Student: The target is an HPt domain-containing protein from Gammaproteobacteria: MNAVMKVIDKDLALQRAGGNAQLAAELFTMLLRELPQQRAGIEAALAAGDYPALQHLVHKLNGSATYCGVPALKAAADSLESALKRGETGVAVSGVATIVEEIERVLRQAA

The starting nanobody is: QVQLQESGGGLVQPGGSLRLSCAASGTDFSRSALGWYRQAPGKERELVASIYSSGRTDYAESVEGRFTISRDNVKNTLYLQMNSLKPEDTAMYYCRDYFTGSWGQGTQVTVSS

Structure prediction before any mutation:
């Protein structure tokens, strides 16, 4: 699928922030600032085979994305966290790859 | 190999209902957040609804109260119940597995009198 997809949904962010536009913007700005470091930490935990650390970092990303109008990134983090909680570490490589791709899409579309 | 197949689209009158299905193979939906997207001619593909592994849901404002996303993990199938359909709901509807990043090929929904 090569269709252009919008990965930042400001209406959803506003909805999740209870209609508070200033809060929605602040949470999104914080997410953008944190994403490069979160990506790096997740990649490092995967490379180390440190699945408890990976789960913790993916959980943090999942929480950070909740109110920010980034549904694809949120869903990717939610999915990998769910798999890791169930002990399904065999899917970590593909799950992290999807998260990294969605982080990059958010960073590109926010620029 | 992951494959997603949508079905259930068609032609319906305004006010009518349709139920879309997305069957998956090569992946286990139970771990995934899943979504429905739609694309009308000349527009970007837009989110319609998502369902997370927790069961929580998000809906686009334009469909909230009219559409219901659900899933059946035993059948490995995602659903979209669409009620009170309007001409502006006319689009190709796509299933997405957020875990794999995969898309289905789409099913057409056309709402016209």
């Amino acid at each position: 699928m090569n269709a252009v997809m919008k990965v930042i949904d400001k209406d959803l962010a506003l909805q999740r922030a209870g209609g508070n536009a200033q809060l929605a913007a602040e949470l999104f700005t914080m997410l953008l600032r944190e994403l490069p470091q979160q990506r790096a930490g997740i990649e490092a935990a995967l490379a180390a085979g440190d699945y408890p650390a990976l789960q913790h970092l993916v959980h943090k990303l999942n929480g950070s994305a909740t109110y920010c109008g980034v549904p694809a990134l949120k869903a990717a983090a939610d999915s990998l966290e769910s798999a890791l909680k169930r002990g399904e570490t065999g899917v970590a490589v593909s799950g992290v790859a999807t998260i990294v791709e969605e982080i990059e899409r958010v960073l590109r579309q926010a620029a | 190999q992951v494959q997603l197949q949508e079905s259930g689209g068609g032609l319906v009158q305004p006010g009518g209902s349709l139920r879309l299905s997305c069957a998956a193979s090569g992946t286990d939906f139970s771990r995934s957040a899943l979504g429905w997207y739609r694309q009308a001619p000349g527009k970007e593909r837009e989110l319609v609804a998502s369902i997370y592994s927790s069961g929580r849901t998000d809906y686009a404002e334009s469909v909230e109260g009219r559409f219901t996303i659900s899933r059946d993990n035993v059948k490995n199938t995602l659903y979209l119940q669409m009620n009170s359909l309007k001409p502006e709901d006319t689009a190709m509807y796509y299933c997405r597995d957020y875990f794999t990043g995969s898309w289905g090929q789409g099913t057409q929904v056309t709402v016209s009198s």

Tutor: The structures here are models, so every effect on binding is a prediction, not a measurement.

Student: Tell me if D58I, numbering straight along the nanobody chain, compromises binding.

Tutor: Yes, predicted binding is severely compromised. In CDR2, D58 rests against the target's L12 and forms a salt bridge with its R16. Isoleucine might suit L12 but cannot pair with arginine, which may be why the variant has no reliable pose. The starting design remains the reference.

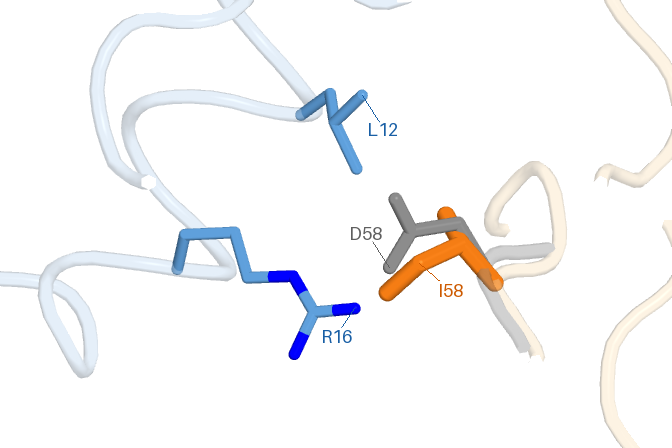
D58I overlaid on the earlier pose near L12 and R16, with the old side chain gray, the new one orange and target residues blue. These views use one predicted model apiece and draw its polar contacts as dashes; the text goes by what most predictions agree on, which may be fewer bonds.

Student: Following S30N, how does the binder compare with the reference?

Tutor: It is predicted to bind far worse, with no dependable placement on the target. S30 in CDR1 only grazes the target's R86, so the contacts don't explain a loss this large.

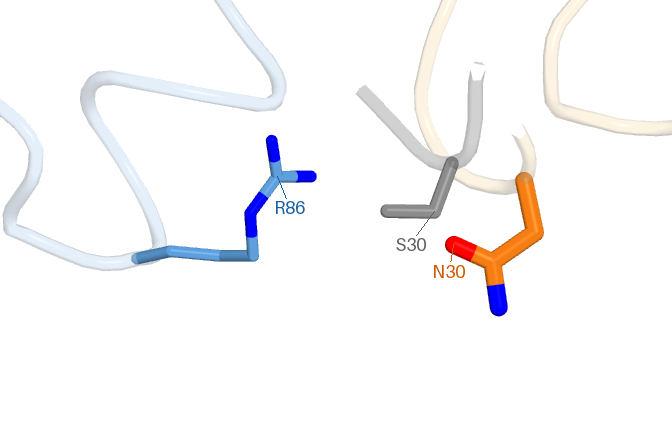
S30N beside the target's R86.

Student: How would you describe the impact of R31E?

Tutor: Strongly negative, the models suggest. R31 in CDR1 forms a salt bridge with the target's E88. Reversing the charge would turn attraction into repulsion, a plausible reason that no convincing pose emerges.

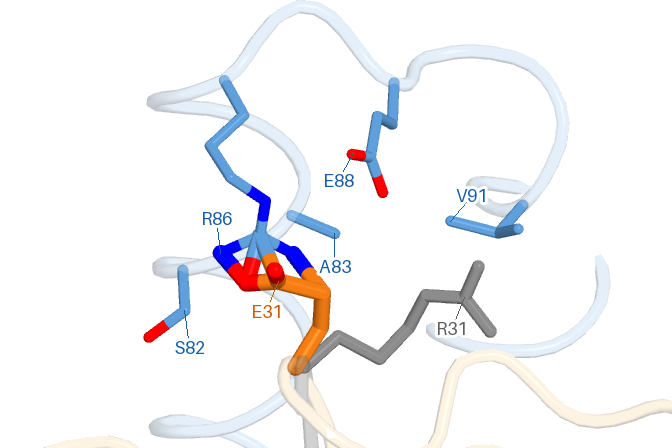
R31E with the target's S82, R86 and E88.

Student: State whether F99L is favourable or unfavourable.

Tutor: Highly favourable in prediction, and it becomes the reference. F99 in CDR3 lies against the target's S79, L80, V91 and G95. Leucine keeps S79, L80 and V91, adds A83, and moves its backbone hydrogen bond from the target's T98 to S94. The binder's R31 also settles against the target's R86. A smaller, branched side chain probably fits this largely nonpolar patch better than a flat ring.

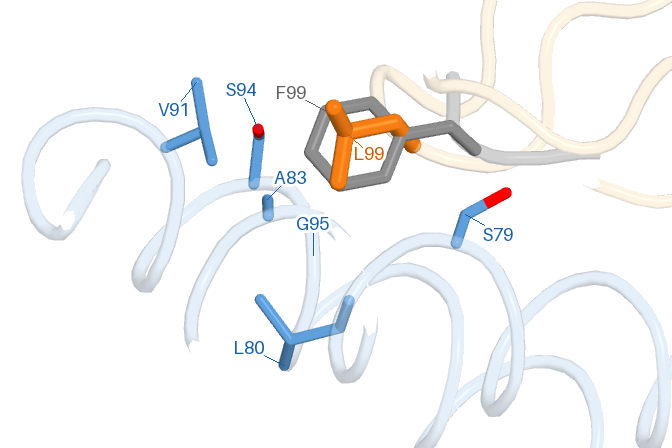
F99L among the target's S79, L80, A83 and V91.

Student: Describe the binding consequence of Y52W or two.

Tutor: Steep predicted decline. Y52 in CDR2 lies across the target's K74, A75 and D78, and tryptophan loses A75. Elsewhere, the binder's D58 leaves the target's L12, and its L99 leaves A83. The larger ring may be nudging the whole binder out of place.

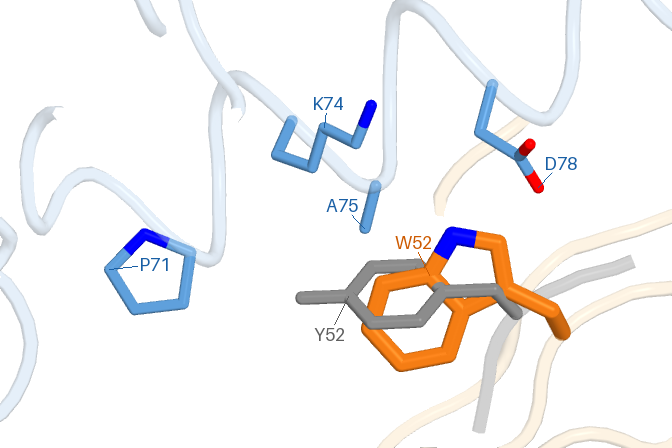
Y52W against the target's K74, A75 and D78.

Student: Tell me if S53N/L99S compromises binding.

Tutor: Yes, predicted binding is weaker. In CDR2, N53 preserves serine's hydrogen bonds to the target's D78 and adds contact with its S82. S99 retains the backbone bond to the target's S94 but gives up all of leucine's packing. That loss is the likelier cause, though neither change is tested alone.

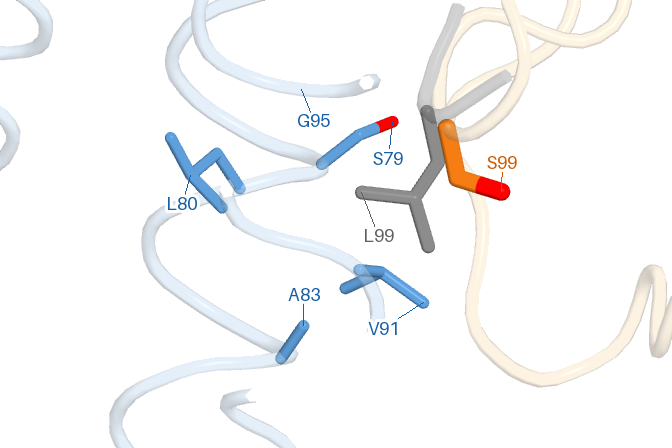
L99S facing the target's L80, A83 and V91.

Student: Following T100S, how does the binder compare with the reference?

Tutor: It is expected to bind better, and takes over as the reference. Both threonine and serine at this CDR3 position merely brush the target's S94 and T98, while the binder's framework L47 gains contact with the target's A72. Dropping a methyl group may let the loop settle, but the local contacts offer no clear explanation.

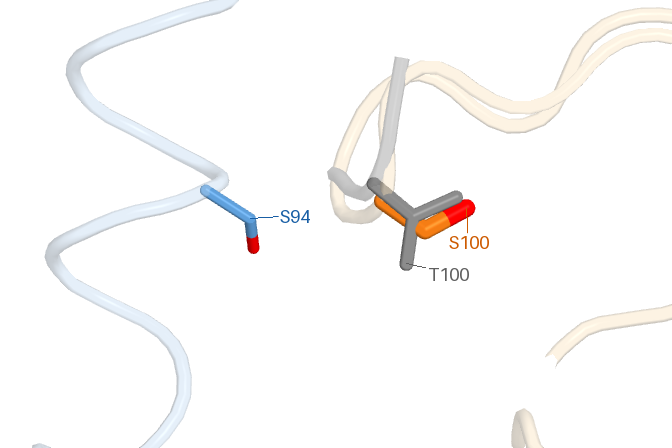
T100S next to the target's S94.

Student: How would you describe the impact of R31Q/S50V?

Tutor: Positive, by prediction, and both changes are carried forward. Q31 keeps arginine's backbone hydrogen bond to the target's S82 and its packing on R86. It gives up the salt bridge to E88, but also removes a positive charge from beside R86. In CDR2, S50 skims the target's P71, and V50 lightly reaches A75 too. The binder's G101 gains a backbone bond to the target's T98. Either change could be responsible.

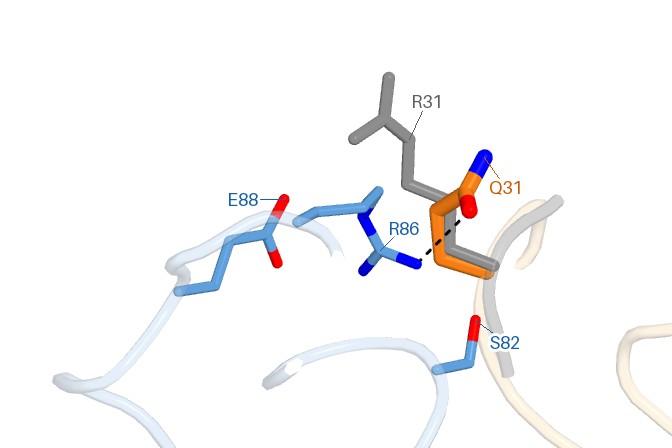
R31Q near the target's S82, R86 and E88.

Student: State whether Q31E/Y98M is favourable or unfavourable.

Tutor: Unfavourable in the models, so the reference stands. E31 gains a salt bridge to the target's R86, but sits near its negative E88 and loses the bond to S82. Y98 in CDR3 covers the target's A72, A75 and A76, with a backbone hydrogen bond to T98. Methionine keeps only A72 and A75, and the binder's L99 also loses its bond to the target's S94. The new salt bridge apparently cannot offset these losses.

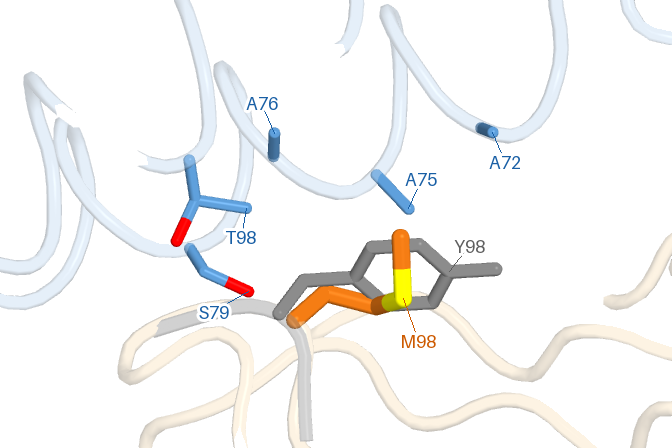
Y98M over the target's A72, A75 and A76.

Student: Sum up the binding consequence of R96V/Y98E.

Tutor: A sharp predicted decline, with no trustworthy pose. R96 in CDR3 forms salt bridges with the target's E101 and E102, which valine cannot do. Glutamate at 98 would put a charge on the target's alanine patch. Either could be enough.

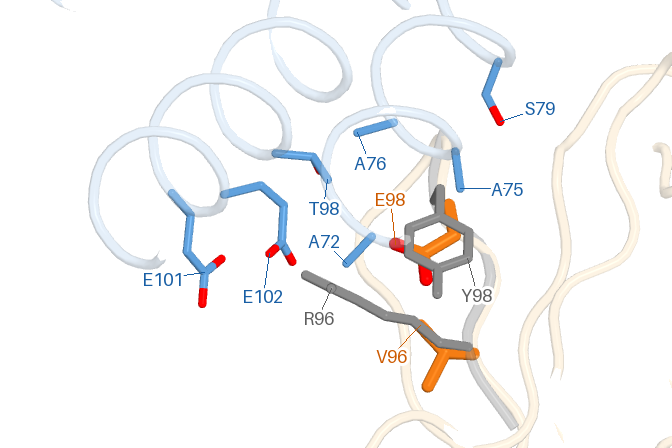
R96V/Y98E with the target's A72, A75, A76, E101 and E102.

Student: Tell me if Q31R/Y98F compromises binding.

Tutor: No, predicted binding is about the same, and the reference is retained. F98 covers the same target alanines as tyrosine, though without the backbone bond to T98. R31 still leans on the target's R86, bringing like charges together, and lacks the bond to S82. Unless the effects cancel, the tyrosine hydroxyl is dispensable and glutamine has little advantage over arginine. That hints that V50 contributed to the earlier gain.

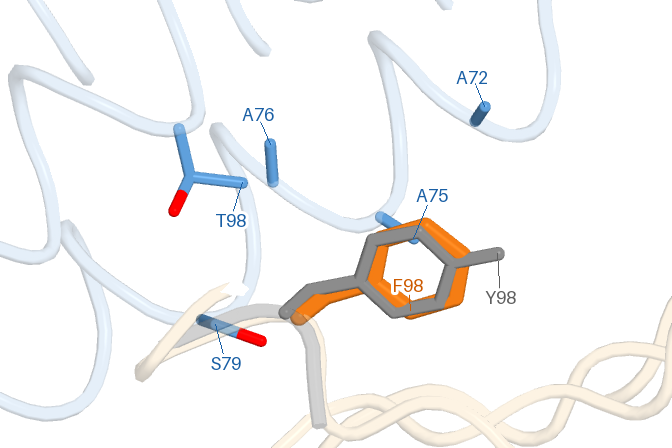
Y98F over the target's A72, A75 and A76.

Student: Following Y52F/L99R, how does the binder compare with the reference?

Tutor: It is predicted to bind much worse, and cannot be placed with confidence. Phenylalanine keeps the ring that meets the target's K74, A75 and D78, dropping only the hydroxyl. Arginine brings a long, charged chain to the patch around the target's L80 and V91. That looks more disruptive, but this round cannot separate them.

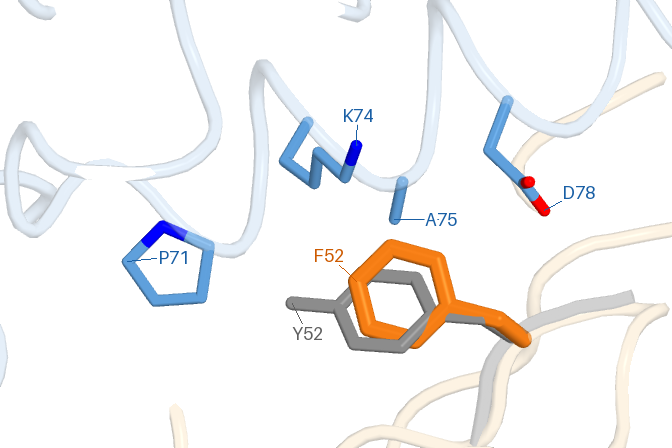
Y52F overlaid on the earlier pose, beside the target's K74, A75 and D78.

Student: How would you describe the impact of D58S?

Tutor: Very negative, most likely, as the modelled pose again becomes unreliable. Serine is small and polar, yet cannot replace aspartate's salt bridge to the target's R16. Since isoleucine fares similarly, the negative charge seems to be what counts.

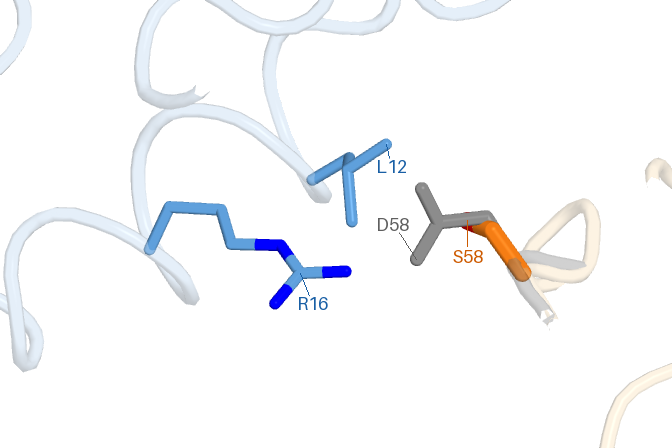
D58S overlaid on the earlier pose, near the target's L12 and R16.

Student: State whether L99H is favourable or unfavourable.

Tutor: Unfavourable, as predicted. Histidine makes backbone hydrogen bonds to the target's S79 and S94 and still touches V91, but loses L80 and A83. The binder's Y98 and G101 also lose their bonds to the target's T98. A polar ring seems a poor substitute for leucine's nonpolar fit.

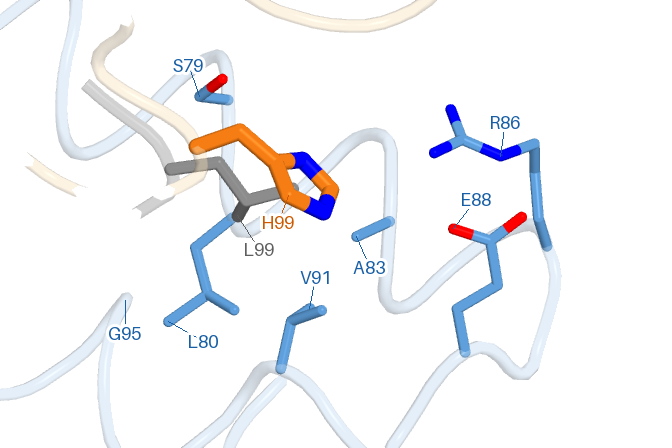
L99H among the target's S79, L80, A83 and V91.

Student: Describe the binding consequence of L99F in brief.

Tutor: A large predicted decline. Phenylalanine touches the target's S79, A83 and V91, but loses L80 and the backbone bonds to S94 and G95. The neighbouring bonds to the target's T98 disappear as well. This mirrors F99L and suggests that shape matters here as well as hydrophobicity.

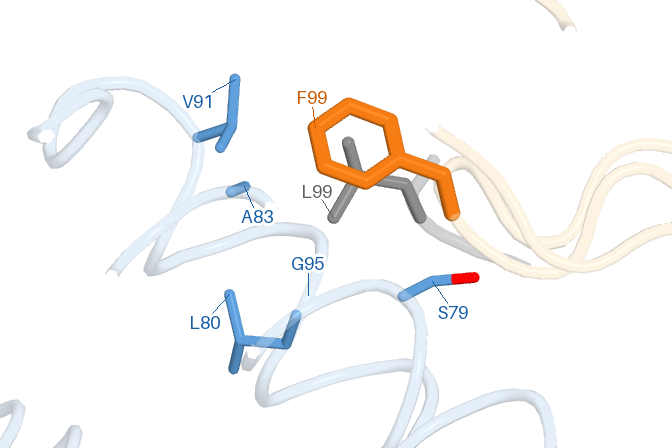
L99F among the target's S79, L80, A83 and V91.

Student: Tell me if A33L/Y98F compromises binding.

Tutor: Yes, heavily in prediction, leaving no credible pose. A33 in CDR1 sits against the target's A75, with a backbone hydrogen bond to S79. Because Y98F is tolerated alongside Q31R, suspicion falls on leucine, which probably has no room in so close an approach.

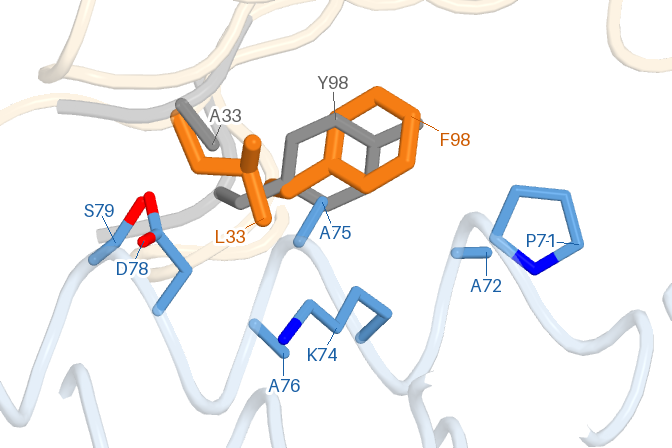
A33L/Y98F overlaid on the earlier pose, with the target's A72, A75, A76 and S79.

Student: Following Y52G, how does the binder compare with the reference?

Tutor: It is expected to bind worse. Glycine loses the ring's packing on the target's K74 and A75 and only grazes D78. The binder's R56 and T57 pick up hydrogen bonds to the target's T66 and R16 respectively, apparently too little to compensate. Still, emptying this site costs less than enlarging the ring to tryptophan.

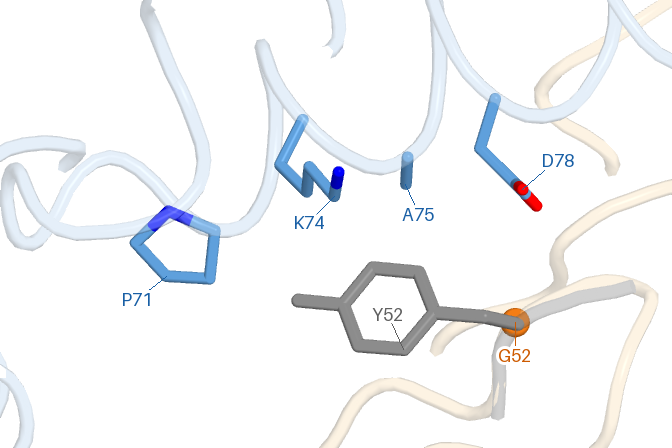
Y52G facing the target's K74, A75 and D78.

Student: Which design comes out best overall?

Tutor: The one carrying R31Q/S50V/F99L/T100S. It is predicted to bind far better than the start, with a confidently modelled interface: QVQLQESGGGLVQPGGSLRLSCAASGTDFSQSALGWYRQAPGKERELVAVIYSSGRTDYAESVEGRFTISRDNVKNTLYLQMNSLKPEDTAMYYCRDYLSGSWGQGTQVTVSS

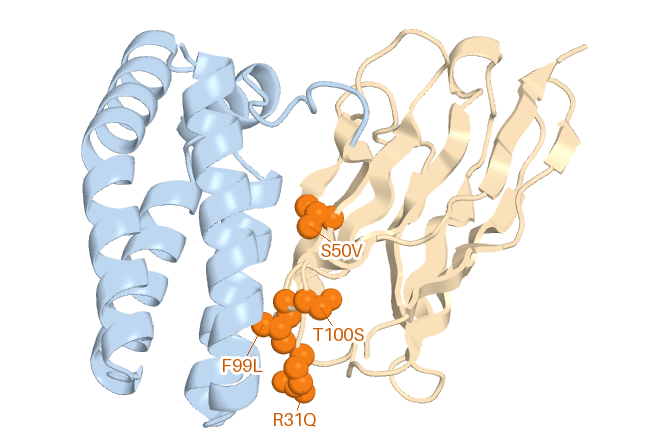
The whole final complex, with the target pale blue, the binder pale orange and the side chains that differ from the start as orange spheres.

Student: So what does this target want from a binder?

Tutor: The predictions favour closely fitted side chains against its helices. Binder position 99 does best with leucine against the target's L80, A83 and V91, and worse with aromatic or polar replacements. Position 52 prefers tyrosine to tryptophan or glycine across the target's K74, A75 and D78. Position 98 appears to suit tyrosine or phenylalanine over the target's alanines, while 33 should probably stay small.

Around that core, the models favour aspartate at 58 to pair with the target's R16. Arginine at 96, facing the target's E101 and E102, and serine at 53, bonding to its D78, look worth keeping, though neither is changed alone. Position 31 accepts glutamine or arginine. Serine is favoured at 30 and 100, and possibly valine at 50, despite their light contacts.

Above all, the predictions argue against removing the charge at 58, placing glutamate at 31 near the target's E88, and adding bulk at 33, 52 or 99.